Side-chain swaps in an antibody Fv against a DUF5666 domain-containing protein

Target, a DUF5666 domain-containing protein from Nitrospirota: MMRRLFGILFFLVLFSPVSWAHEGSAHIMGTVTEIAADHVVVQTTDAKTVTIKTTAKTSYRTTKEASSRDALKVGHRVVAEVTKDATGMTASELRFSSVPPKPGAH

Starting Fv: VH: QVQLKESGPGLVAPSQSLSITCTVSGFSLTDYEDHWVRQPPGKGLEWLGVILDSGSTGYNSALMSRVSISKDNSKSQVFLKMKSLQTDDTAMYYCARLLLSDETISFSIDYWGQGTSVTVSS VL: QAVVTQESALTTSPGETVTLTCRSSTGAVTGSTEVNWVQEKPDHLFTGLIGGMGIRLPGVPARFSGSLIGDKAALTITGAQTEDEAIYFCALQGYDSMVFGGGTKLTVL

Co-folded model of the target and the binder:
């Protein structure tokens, strides 16, 4: 317990080394295949399936304007701005096409 | 006119750090992404990472412990830093602009800098 | 991490149609795959040609087109010209990276 608390205080006191120990941010582009309460599943443009966590801080927009989670549908093409860490990927933003999702997305 | 121009140190000793500046003109870094790519002599292209319009960054997983990208939107400058250089880091280093299309949700790599040569030699 | 494979070299003649291909080691290239094509001319002059969804970028001659052929991405030059002699790279968007092919050296004789 004391070592963990000292480690936290040490990082708070020291400004660096934030640049070299960063969790990855990236685009994840693909098509939504599942929408759940705390995540979305995306088939990526390189044919992988990824699970992207969503939180109360996740923002949603179409290509032109702010939107809501309720407007996101299975079959929409999306770009997610994500932060990757040891527990997975979390979306800061989901940008989705204003074009309606394709019927029968499977 | 859209232009990107890299400026770097040219020659670097092994184990030292590299800093390269990409200066852009004709567009705002708040509207476009800037990607870093290198080409070793006689070889293909290797993606190093990106800084998004938002300022968030992403890195090639093979290099992410050694690479850092930052920017200053008001100066129209993007910075690549690499540490612990070795001779196989010798390459041409480029910055490139990426446009995210609003209607189709698609990426386009449209404009490239001329590149800057970095040689890592003892 | 994906390996992206291109022909190492191709030779064509002025006026001919030539097709360059781009294959991913991790699966088929499909209509949802983000593929870009980039041209390298001497000395280290890089220019974007084809963006995602096969979109020809502004200022790129109409003879360049991007498409799918089977499970590969394709760049077709219809009526090749001597100034098209260059190295052509494809780039595929991965989930946390961008991956370039090895490049195709196109010779126009």
């Amino acid at each position: 317990m004391m070592r963990r608390l000292f480690g936290i205080l040490f990082f708070l006191v020291l400004f660096s080394p934030v640049s070299w120990a960063h969790e990855g941010s990236a685009h994840i582009m693909g098509t939504v295949t599942e929408i759940a309460a705390d995540h979305v599943v995306v088939q990526t443009t390189d044919a992988k399936t990824v699970t992207i966590k969503t939180t109360a801080k996740t923002s949603y927009r179409t290509t032109k304007e702010a939107s809501s989670r309720d407007a996101l549908k299975v079959g929409h093409r999306v770009v997610a701005e994500v932060t990757k860490d040891a527990t997975g990927m979390t979306a800061s933003e989901l940008r989705f096409s204003s074009v309606p999702p394709k019927p029968g997305a499977h | 006119q859209v232009q990107l121009k890299e400026s770097g140190p040219g020659l670097v000793a092994p184990s030292q750090s590299l800093s390269i500046t990409c200066t852009v003109s004709g567009f705002s870094l708040t509207d476009y992404e800037d990607h870093w790519v290198r080409q070793p002599p006689g070889k293909g292209l290797e993606w190093l990472g990106v800084i998004l319009d938002s300022g968030s960054t992403g890195y090639n997983s093979a290099l992410m412990s050694r690479v850092s990208i930052s920017k200053d939107n008001s100066k129209s400058q993007v910075f690549l830093k690499m540490k612990s250089l070795q001779t196989d880091d010798t390459a041409m280093y480029y910055c490139a602009r990426l446009l995210l299309s609003d209607e189709t949700i698609s990426f386009s790599i449209d404009y490239w800098g001329q590149g800057t040569s970095v040689t890592v030699s003892s | 991490q994906a390996v992206v494979t291109q022909e190492s070299a191709l030779t064509t003649s002025p006026g001919e149609t030539v097709t360059l291909t781009c294959r991913s080691s991790t699966g088929a290239v499909t209509g949802s795959t983000e593929v870009n094509w980039v041209q390298e001319k001497p000395d280290h002059l890089f220019t974007g040609l084809i963006g995602g969804m096969g979109i020809r970028l502004p200022g790129v001659p109409a003879r360049f087109s991007g498409s799918l052929i089977g499970d590969k991405a394709a760049l077709t030059i219809t009526g090749a010209q001597t100034e098209d002699e260059a190295i052509y790279f494809c780039a595929l968007q991965g989930y946390d990276s961008m991956v370039f092919g090895g490049g195709t050296k196109l010779t126009v004789l």

The site lies mainly on target strands, where nonpolar Met29, Val78, Val79 and Phe96 are mixed with charged Arg77, Glu81 and Arg95. At the start, CDR-H3 covers the area around Val79, CDR-H2 meets Ser25, His27 and Glu81, and the light chain reaches Ile28, Thr45 and Arg77. Numbering runs sequentially along each chain, and residues without a chain label belong to the target. All structures and changes in binding described here are computed, and none is measured.

1. The first variant swaps heavy-chain Ile105 to Phe in CDR-H3 and light-chain Thr26 to Lys in CDR-L1. Computed binding goes up, making this the running best. The ring occupies the same patch as isoleucine (Thr63, Arg77 to Val79, Arg95 to Ser97) and keeps the backbone hydrogen bond to Arg77. The Fv shifts, and heavy-chain Asp102 gains hydrogen bonds to the backbone of Thr63 and Ser98. Light-chain position 26 stays off the target, so the ring is the likelier cause, though it is not tested alone.

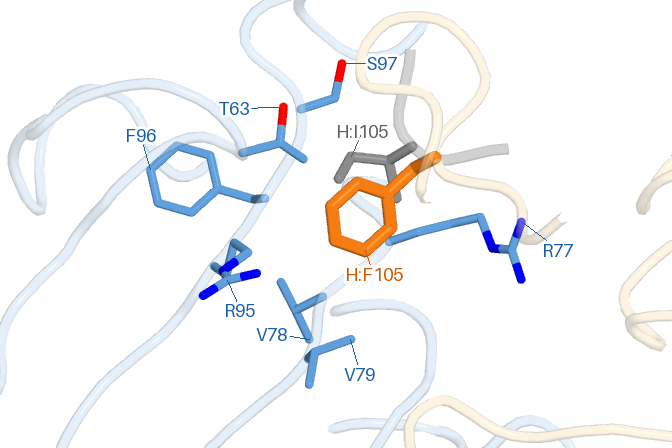
Heavy-chain Ile105 (gray) to Phe (orange), with target residues including Arg77, Val79 and Phe96 in blue. Throughout, dashed lines are the polar contacts of just the one model drawn; some don't hold up in repeat predictions, and the text doesn't count them.

2. With heavy-chain Tyr59 to Leu in CDR-H2 and light-chain Tyr95 to Gly in CDR-L3, computed binding holds about level, and the running best stands. Neither residue at heavy-chain 59 has a lasting contact in these poses. Light-chain Tyr95 had touched His27 and Val79 and hydrogen-bonded to Arg95. As the Fv repositions, glycine instead bonds through its backbone to Met29 and Thr45, which may offset the missing ring.

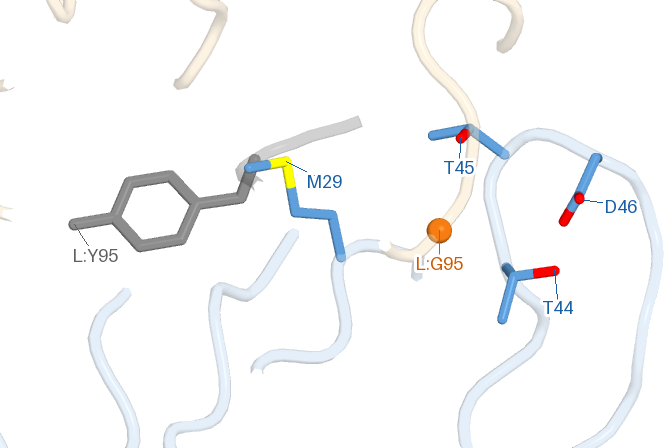
Light-chain Tyr95 to Gly near target Met29, Thr44, Thr45 and Asp46, with the old binder overlaid on the new pose.

3. Heavy-chain Phe105 to Leu joins three CDR-L3 swaps: light-chain Tyr95 to Phe, Asp96 to Tyr and Met98 to Leu. Computed binding goes down sharply. The Fv cannot be placed reliably, so the new contacts are unknown. The swaps remove the polar groups of light-chain Tyr95 and Asp96, which had hydrogen-bonded to Arg95 and His27 respectively, but no single cause can be separated.

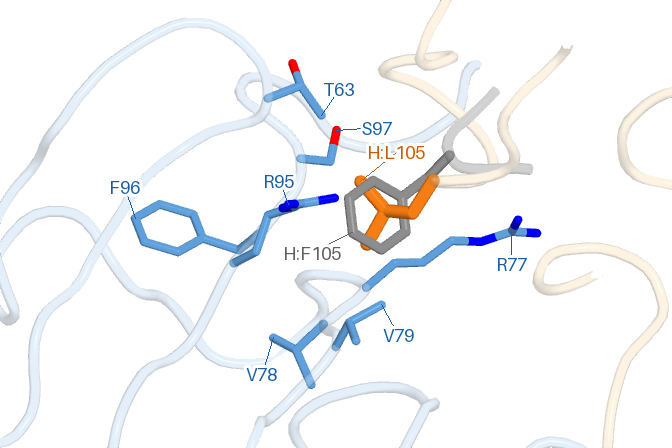
Heavy-chain Phe105 to Leu, with target Thr63, Arg77 to Val79 and Arg95 to Ser97.

4. Swapping heavy-chain Asp102 to Phe and Phe105 to Asp in CDR-H3, with light-chain Ser32 to Tyr in CDR-L1, sends computed binding far down. The binding mode is uncertain. A ring cannot reproduce the aspartate's side-chain hydrogen bonds to Thr63 and Ser98, and a carboxylate probably suits the patch at Val79 and Phe96 poorly. Light-chain Ser32 had only grazed Thr45 and Arg77.

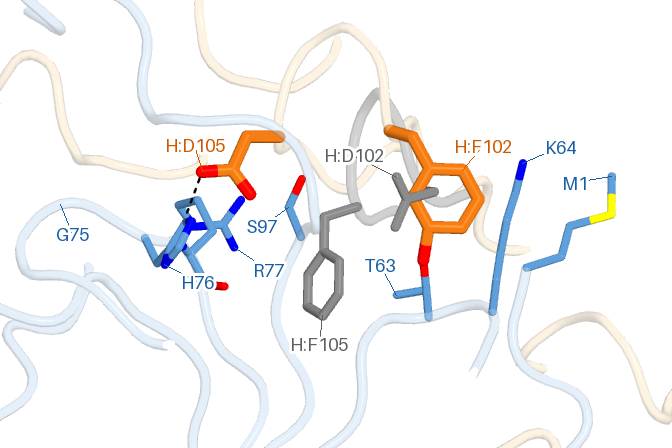
Heavy-chain Asp102 to Phe and Phe105 to Asp, with target residues including Thr63, Lys64, Arg77 and Ser97.

5. Heavy-chain Phe105 to Asp is next paired with light-chain Tyr95 to Asp and Asp96 to Asn. Computed binding goes down, and no dependable pose emerges. Both rings had rested against Val79, so replacing them with small charged groups plausibly gives up nonpolar contact while making it costlier to shed water.

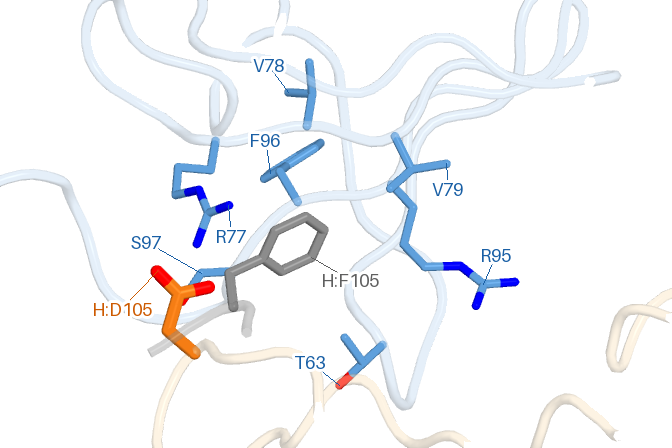
Heavy-chain Phe105 to Asp near target Arg77, Val79 and Phe96, with the variant overlaid on the earlier pose.

6. For heavy-chain Asp102 to Thr and Phe105 to Leu, plus light-chain Tyr95 to Phe, computed binding also goes down. The placement is too doubtful to read. Threonine is shorter than aspartate and uncharged, so it may fail to sustain the bonds to Thr63 and Ser98. The other two swaps recur from variant 3, still without being separated.

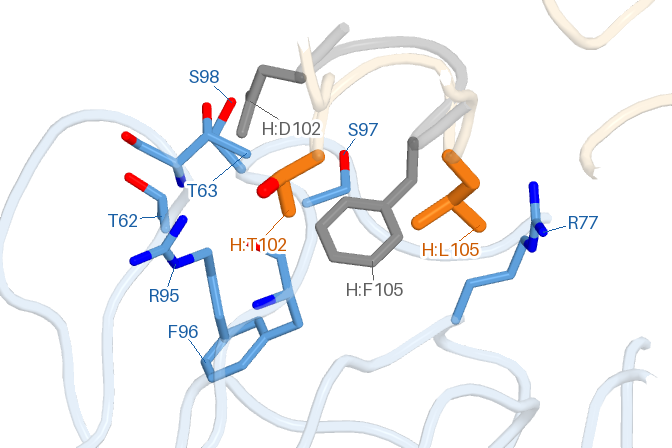
Heavy-chain Phe105 to Leu and Asp102 to Thr near target Thr63, Arg95 and Ser98, with the variant overlaid on the earlier pose.

7. This variant combines heavy-chain Tyr59 to Asn and Asp102 to Glu with light-chain Tyr95 to Phe. Computed binding goes down. Glutamate keeps the hydrogen bonds to Thr63 and Ser98 but lies less closely against Ser97 and Ser98. Light-chain Phe95 lacks the hydroxyl that reached Arg95 and settles by Thr44, Val50 and Met89. Either change could explain the loss, while heavy-chain position 59 remains out of contact.

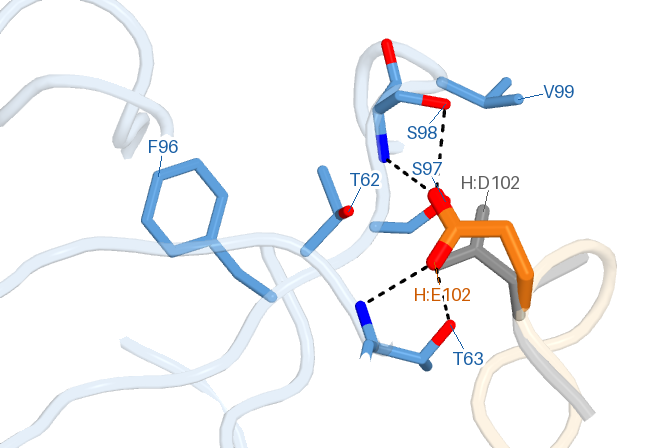
Heavy-chain Asp102 to Glu, with target residues including Thr63, Ser97 and Ser98.

8. Three neighbors in CDR-L1 change together: light-chain Thr33 to Ala, Glu34 to Asp and Val35 to Pro. Computed binding goes up, and all three enter the running best. The shorter acid keeps the salt bridge to Arg77 but leaves Met29, and the flanking residues do not engage the target. In the adjusted pose, light-chain Tyr95 pairs backbones with Met29, heavy-chain Asp53 forms a salt bridge with Arg61, and heavy-chain Ser54 bonds to Glu81. A reshaped loop may seat the whole Fv better.

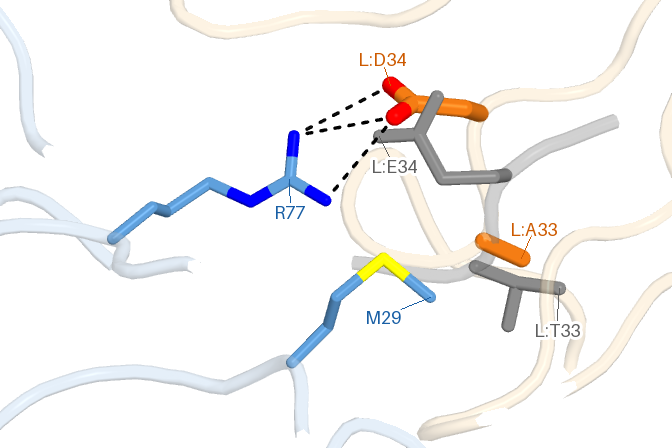
Light-chain Glu34 to Asp and Thr33 to Ala, with target Met29 and Arg77.

9. Heavy-chain Leu100 to Phe in CDR-H3, with light-chain Ser32 to His and Tyr95 to Glu, brings a steep fall in computed binding. No trustworthy pose results. Light-chain Tyr95 now lies against Ile28, Thr44 and Asp46, where glutamate could be repelled by Asp46. Bulkier residues might also crowd the contacts of heavy-chain Leu100 with Thr63 and Arg95, or disturb the backbone bond from light-chain Ser32 to Arg77.

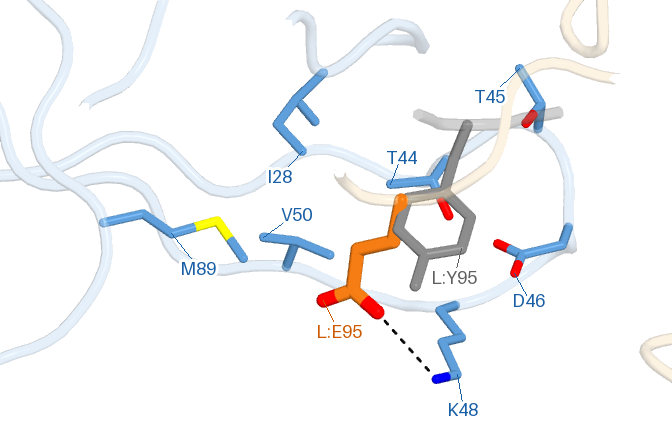
Light-chain Tyr95 to Glu, with target residues including Ile28, Thr44 and Asp46.

10. When heavy-chain Leu100 to Glu accompanies light-chain Gln93 to Arg in CDR-L3, computed binding goes down heavily, and the Fv's position is unresolved. Leucine had leaned on Thr63 and Arg95, and glutamine on Met29. Both sites may prefer uncharged partners, even though an acid near Arg95 looks complementary.

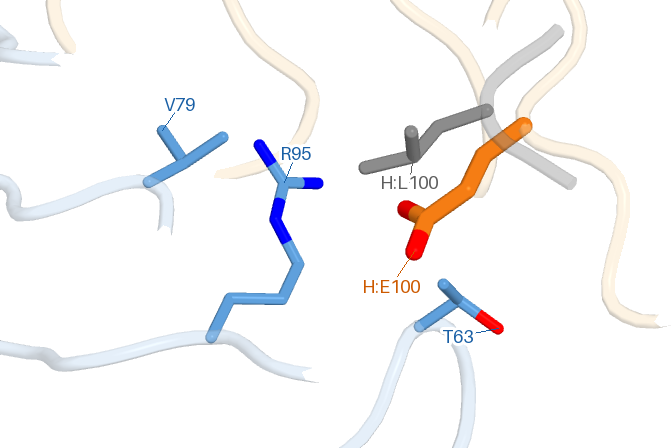
Heavy-chain Leu100 to Glu near target Thr63, Val79 and Arg95, with the variant overlaid on the earlier pose.

11. The swaps are heavy-chain Leu100 to Asn and Asp102 to Leu, and light-chain Ser32 to Asp. Computed binding drops a long way, with no reliable complex to inspect. CDR-H3 has its chemistry reversed: a polar group replaces the nonpolar contact with Thr63 and Arg95, and a hydrocarbon replaces the hydrogen-bonding partner of Thr63 and Ser98. Either mismatch, or the added light-chain charge, could contribute.

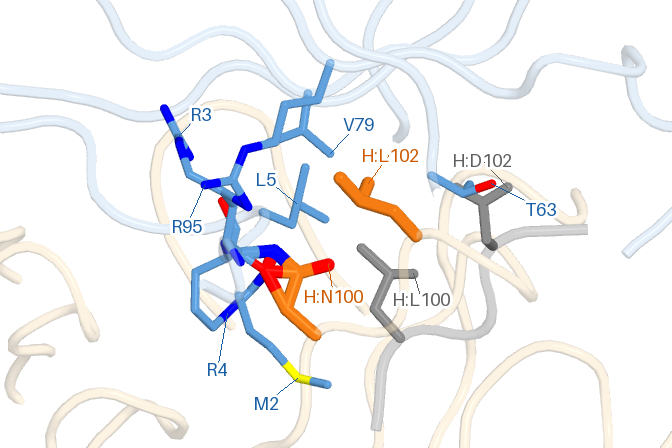
Heavy-chain Asp102 to Leu and Leu100 to Asn, with target residues including Thr63, Val79 and Arg95.

12. Light-chain Asp34 to Trp, Gly94 to Gln and Tyr95 to Met together take computed binding far down. The pose is again uncertain. Tryptophan cannot form the salt bridge to Arg77, glutamine adds bulk where glycine had skimmed Met29 and Thr45, and methionine replaces the ring beside Ile28 and Thr44. Their separate effects are unknown.

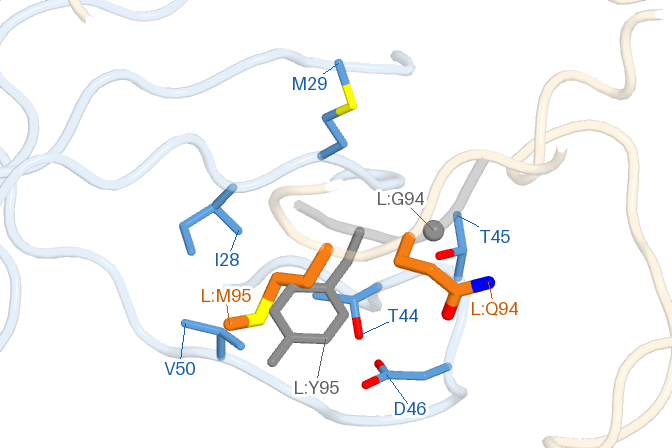
Light-chain Tyr95 to Met and Gly94 to Gln, with target residues including Ile28, Met29 and Thr45.

13. With heavy-chain Asp102 to Leu and Ser106 to Asn, and light-chain Gln93 to Arg, computed binding goes down markedly. The Fv moves, and leucine trades the hydrogen bonds at Thr63, Ser97 and Ser98 for the patch around Val79 and Phe96. Heavy-chain Leu100 loses Thr63 and Arg95. Heavy-chain Asn106 only brushes Met29, and light-chain Arg93 only His27. The aspartate may have been holding CDR-H3 in register.

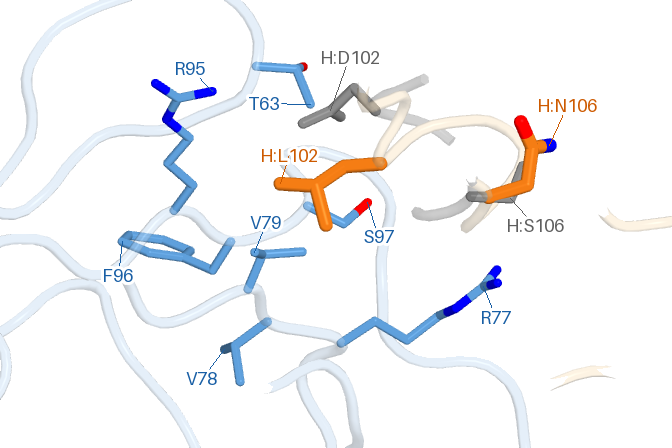
Heavy-chain Asp102 to Leu and Ser106 to Asn near target Thr63, Val79 and Phe96, with the old binder overlaid on the new pose.

14. Heavy-chain Glu33 to Leu (CDR-H1), Ser54 to Thr (CDR-H2) and Leu98 to Ala (CDR-H3) come with light-chain Asp96 to Asn. Computed binding goes up, giving a new running best. Threonine keeps the hydrogen bond to Glu81, and nearby heavy-chain Ser56 gains bonds to His27 and Glu81. Heavy-chain position 98 is out of contact, and light-chain Asn96 just grazes His27. Salt bridges from heavy-chain Glu33 to Arg95 and heavy-chain Asp53 to Arg61 disappear, so the contacts explain the gain only in part.

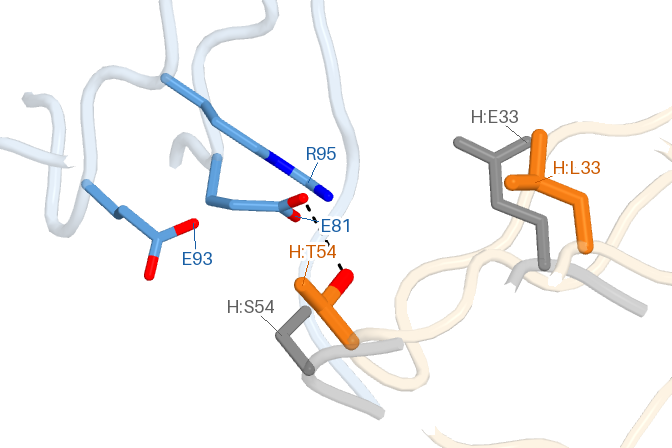
Heavy-chain Ser54 to Thr and Glu33 to Leu, with target Glu81, Glu93 and Arg95.

15. Heavy-chain Asp31 to Ser (CDR-H1) and Asp102 to Leu, with light-chain Gly94 to Ser, produce a large drop in computed binding. Leucine touches only Arg95, and the bonds to Thr63, Ser97 and Ser98 vanish. Heavy-chain Leu100 and Phe105 also lose Thr63. The other two positions have little or no contact before or after, which points to the missing CDR-H3 aspartate as the probable cause.

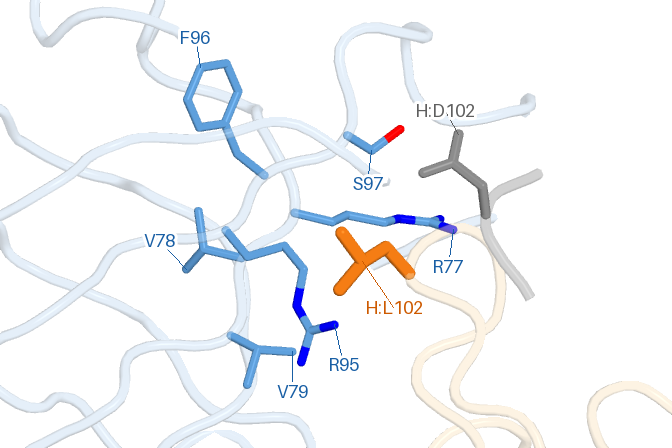
Heavy-chain Asp102 to Leu near target Val79, Arg95 and Ser97, with the old binder overlaid on the new pose.

16. Heavy-chain Phe105 to Leu and Asp110 to Ser, both in CDR-H3, are combined with light-chain Gly94 to Thr. Computed binding goes up, and the variant becomes the running best. Leucine covers the ring's patch except Thr63 and keeps the backbone bond to Arg77, so it need not have caused the losses in variants 3 and 6. Threonine rests against Asp46, while heavy-chain Ser110 stays off the target. Heavy-chain Asp31 gains salt bridges to Arg61 and Arg95. The credit cannot be divided among the swaps.

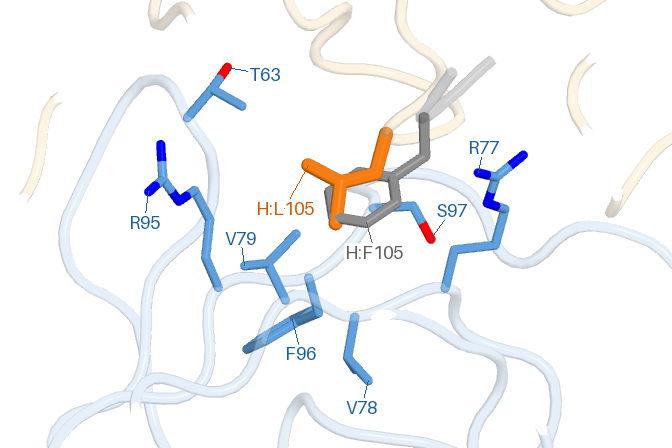
Heavy-chain Phe105 to Leu, with target residues including Arg77, Val79, Arg95 and Phe96.

17. After heavy-chain Tyr59 to Phe and light-chain Tyr95 to Leu, computed binding goes down. Phenylalanine retains the contact that heavy-chain Tyr59 now makes with His22. Leucine keeps Ile28, Thr44 and the backbone pairing with Met29, but loses Asp46. Heavy-chain Thr57 also loses its backbone bond to Ser25, so both chains appear to be less well seated.

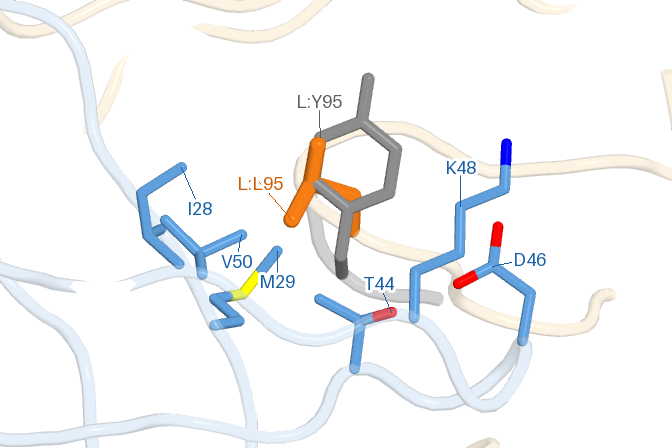
Light-chain Tyr95 to Leu, with target residues including Ile28, Met29, Thr44 and Asp46.

The best design overall is variant 16, which carries forward the swaps of variants 1, 8 and 14, with leucine superseding phenylalanine at heavy-chain 105. Its predicted binding is far above the start, and its interface is modelled with confidence.

Final Fv: VH: QVQLKESGPGLVAPSQSLSITCTVSGFSLTDYLDHWVRQPPGKGLEWLGVILDTGSTGYNSALMSRVSISKDNSKSQVFLKMKSLQTDDTAMYYCARALLSDETLSFSISYWGQGTSVTVSS VL: QAVVTQESALTTSPGETVTLTCRSSKGAVTGSADPNWVQEKPDHLFTGLIGGMGIRLPGVPARFSGSLIGDKAALTITGAQTEDEAIYFCALQTYNSMVFGGGTKLTVL

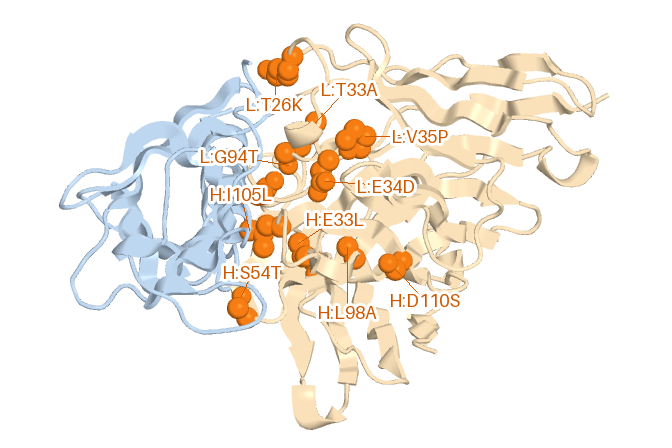
The whole final complex, with the target pale blue, the binder pale orange and side chains that differ from the start as orange spheres.

The predictions favor a CDR-H3 with a sizeable nonpolar residue, leucine or phenylalanine, at heavy-chain 105 against Val78, Val79 and Phe96, and aspartate at heavy-chain 102 bonding to Thr63 and Ser98. Around this core they favor acids at light-chain 34 for Arg77 and at heavy-chain 31 and 53 for Arg95, with small hydroxyl residues at heavy-chain 54 and 56 for Glu81 and His27. Tyrosine is the best-supported choice at light-chain 95, beside Ile28, Thr44 and Asp46, although a glycine variant holds level in an earlier pose.

The predictions argue against replacing heavy-chain Asp102 or Leu100, placing an acid at heavy-chain 105 or light-chain 95, or putting arginine at light-chain 93. Every variant combines several swaps, so each of these preferences remains an inference.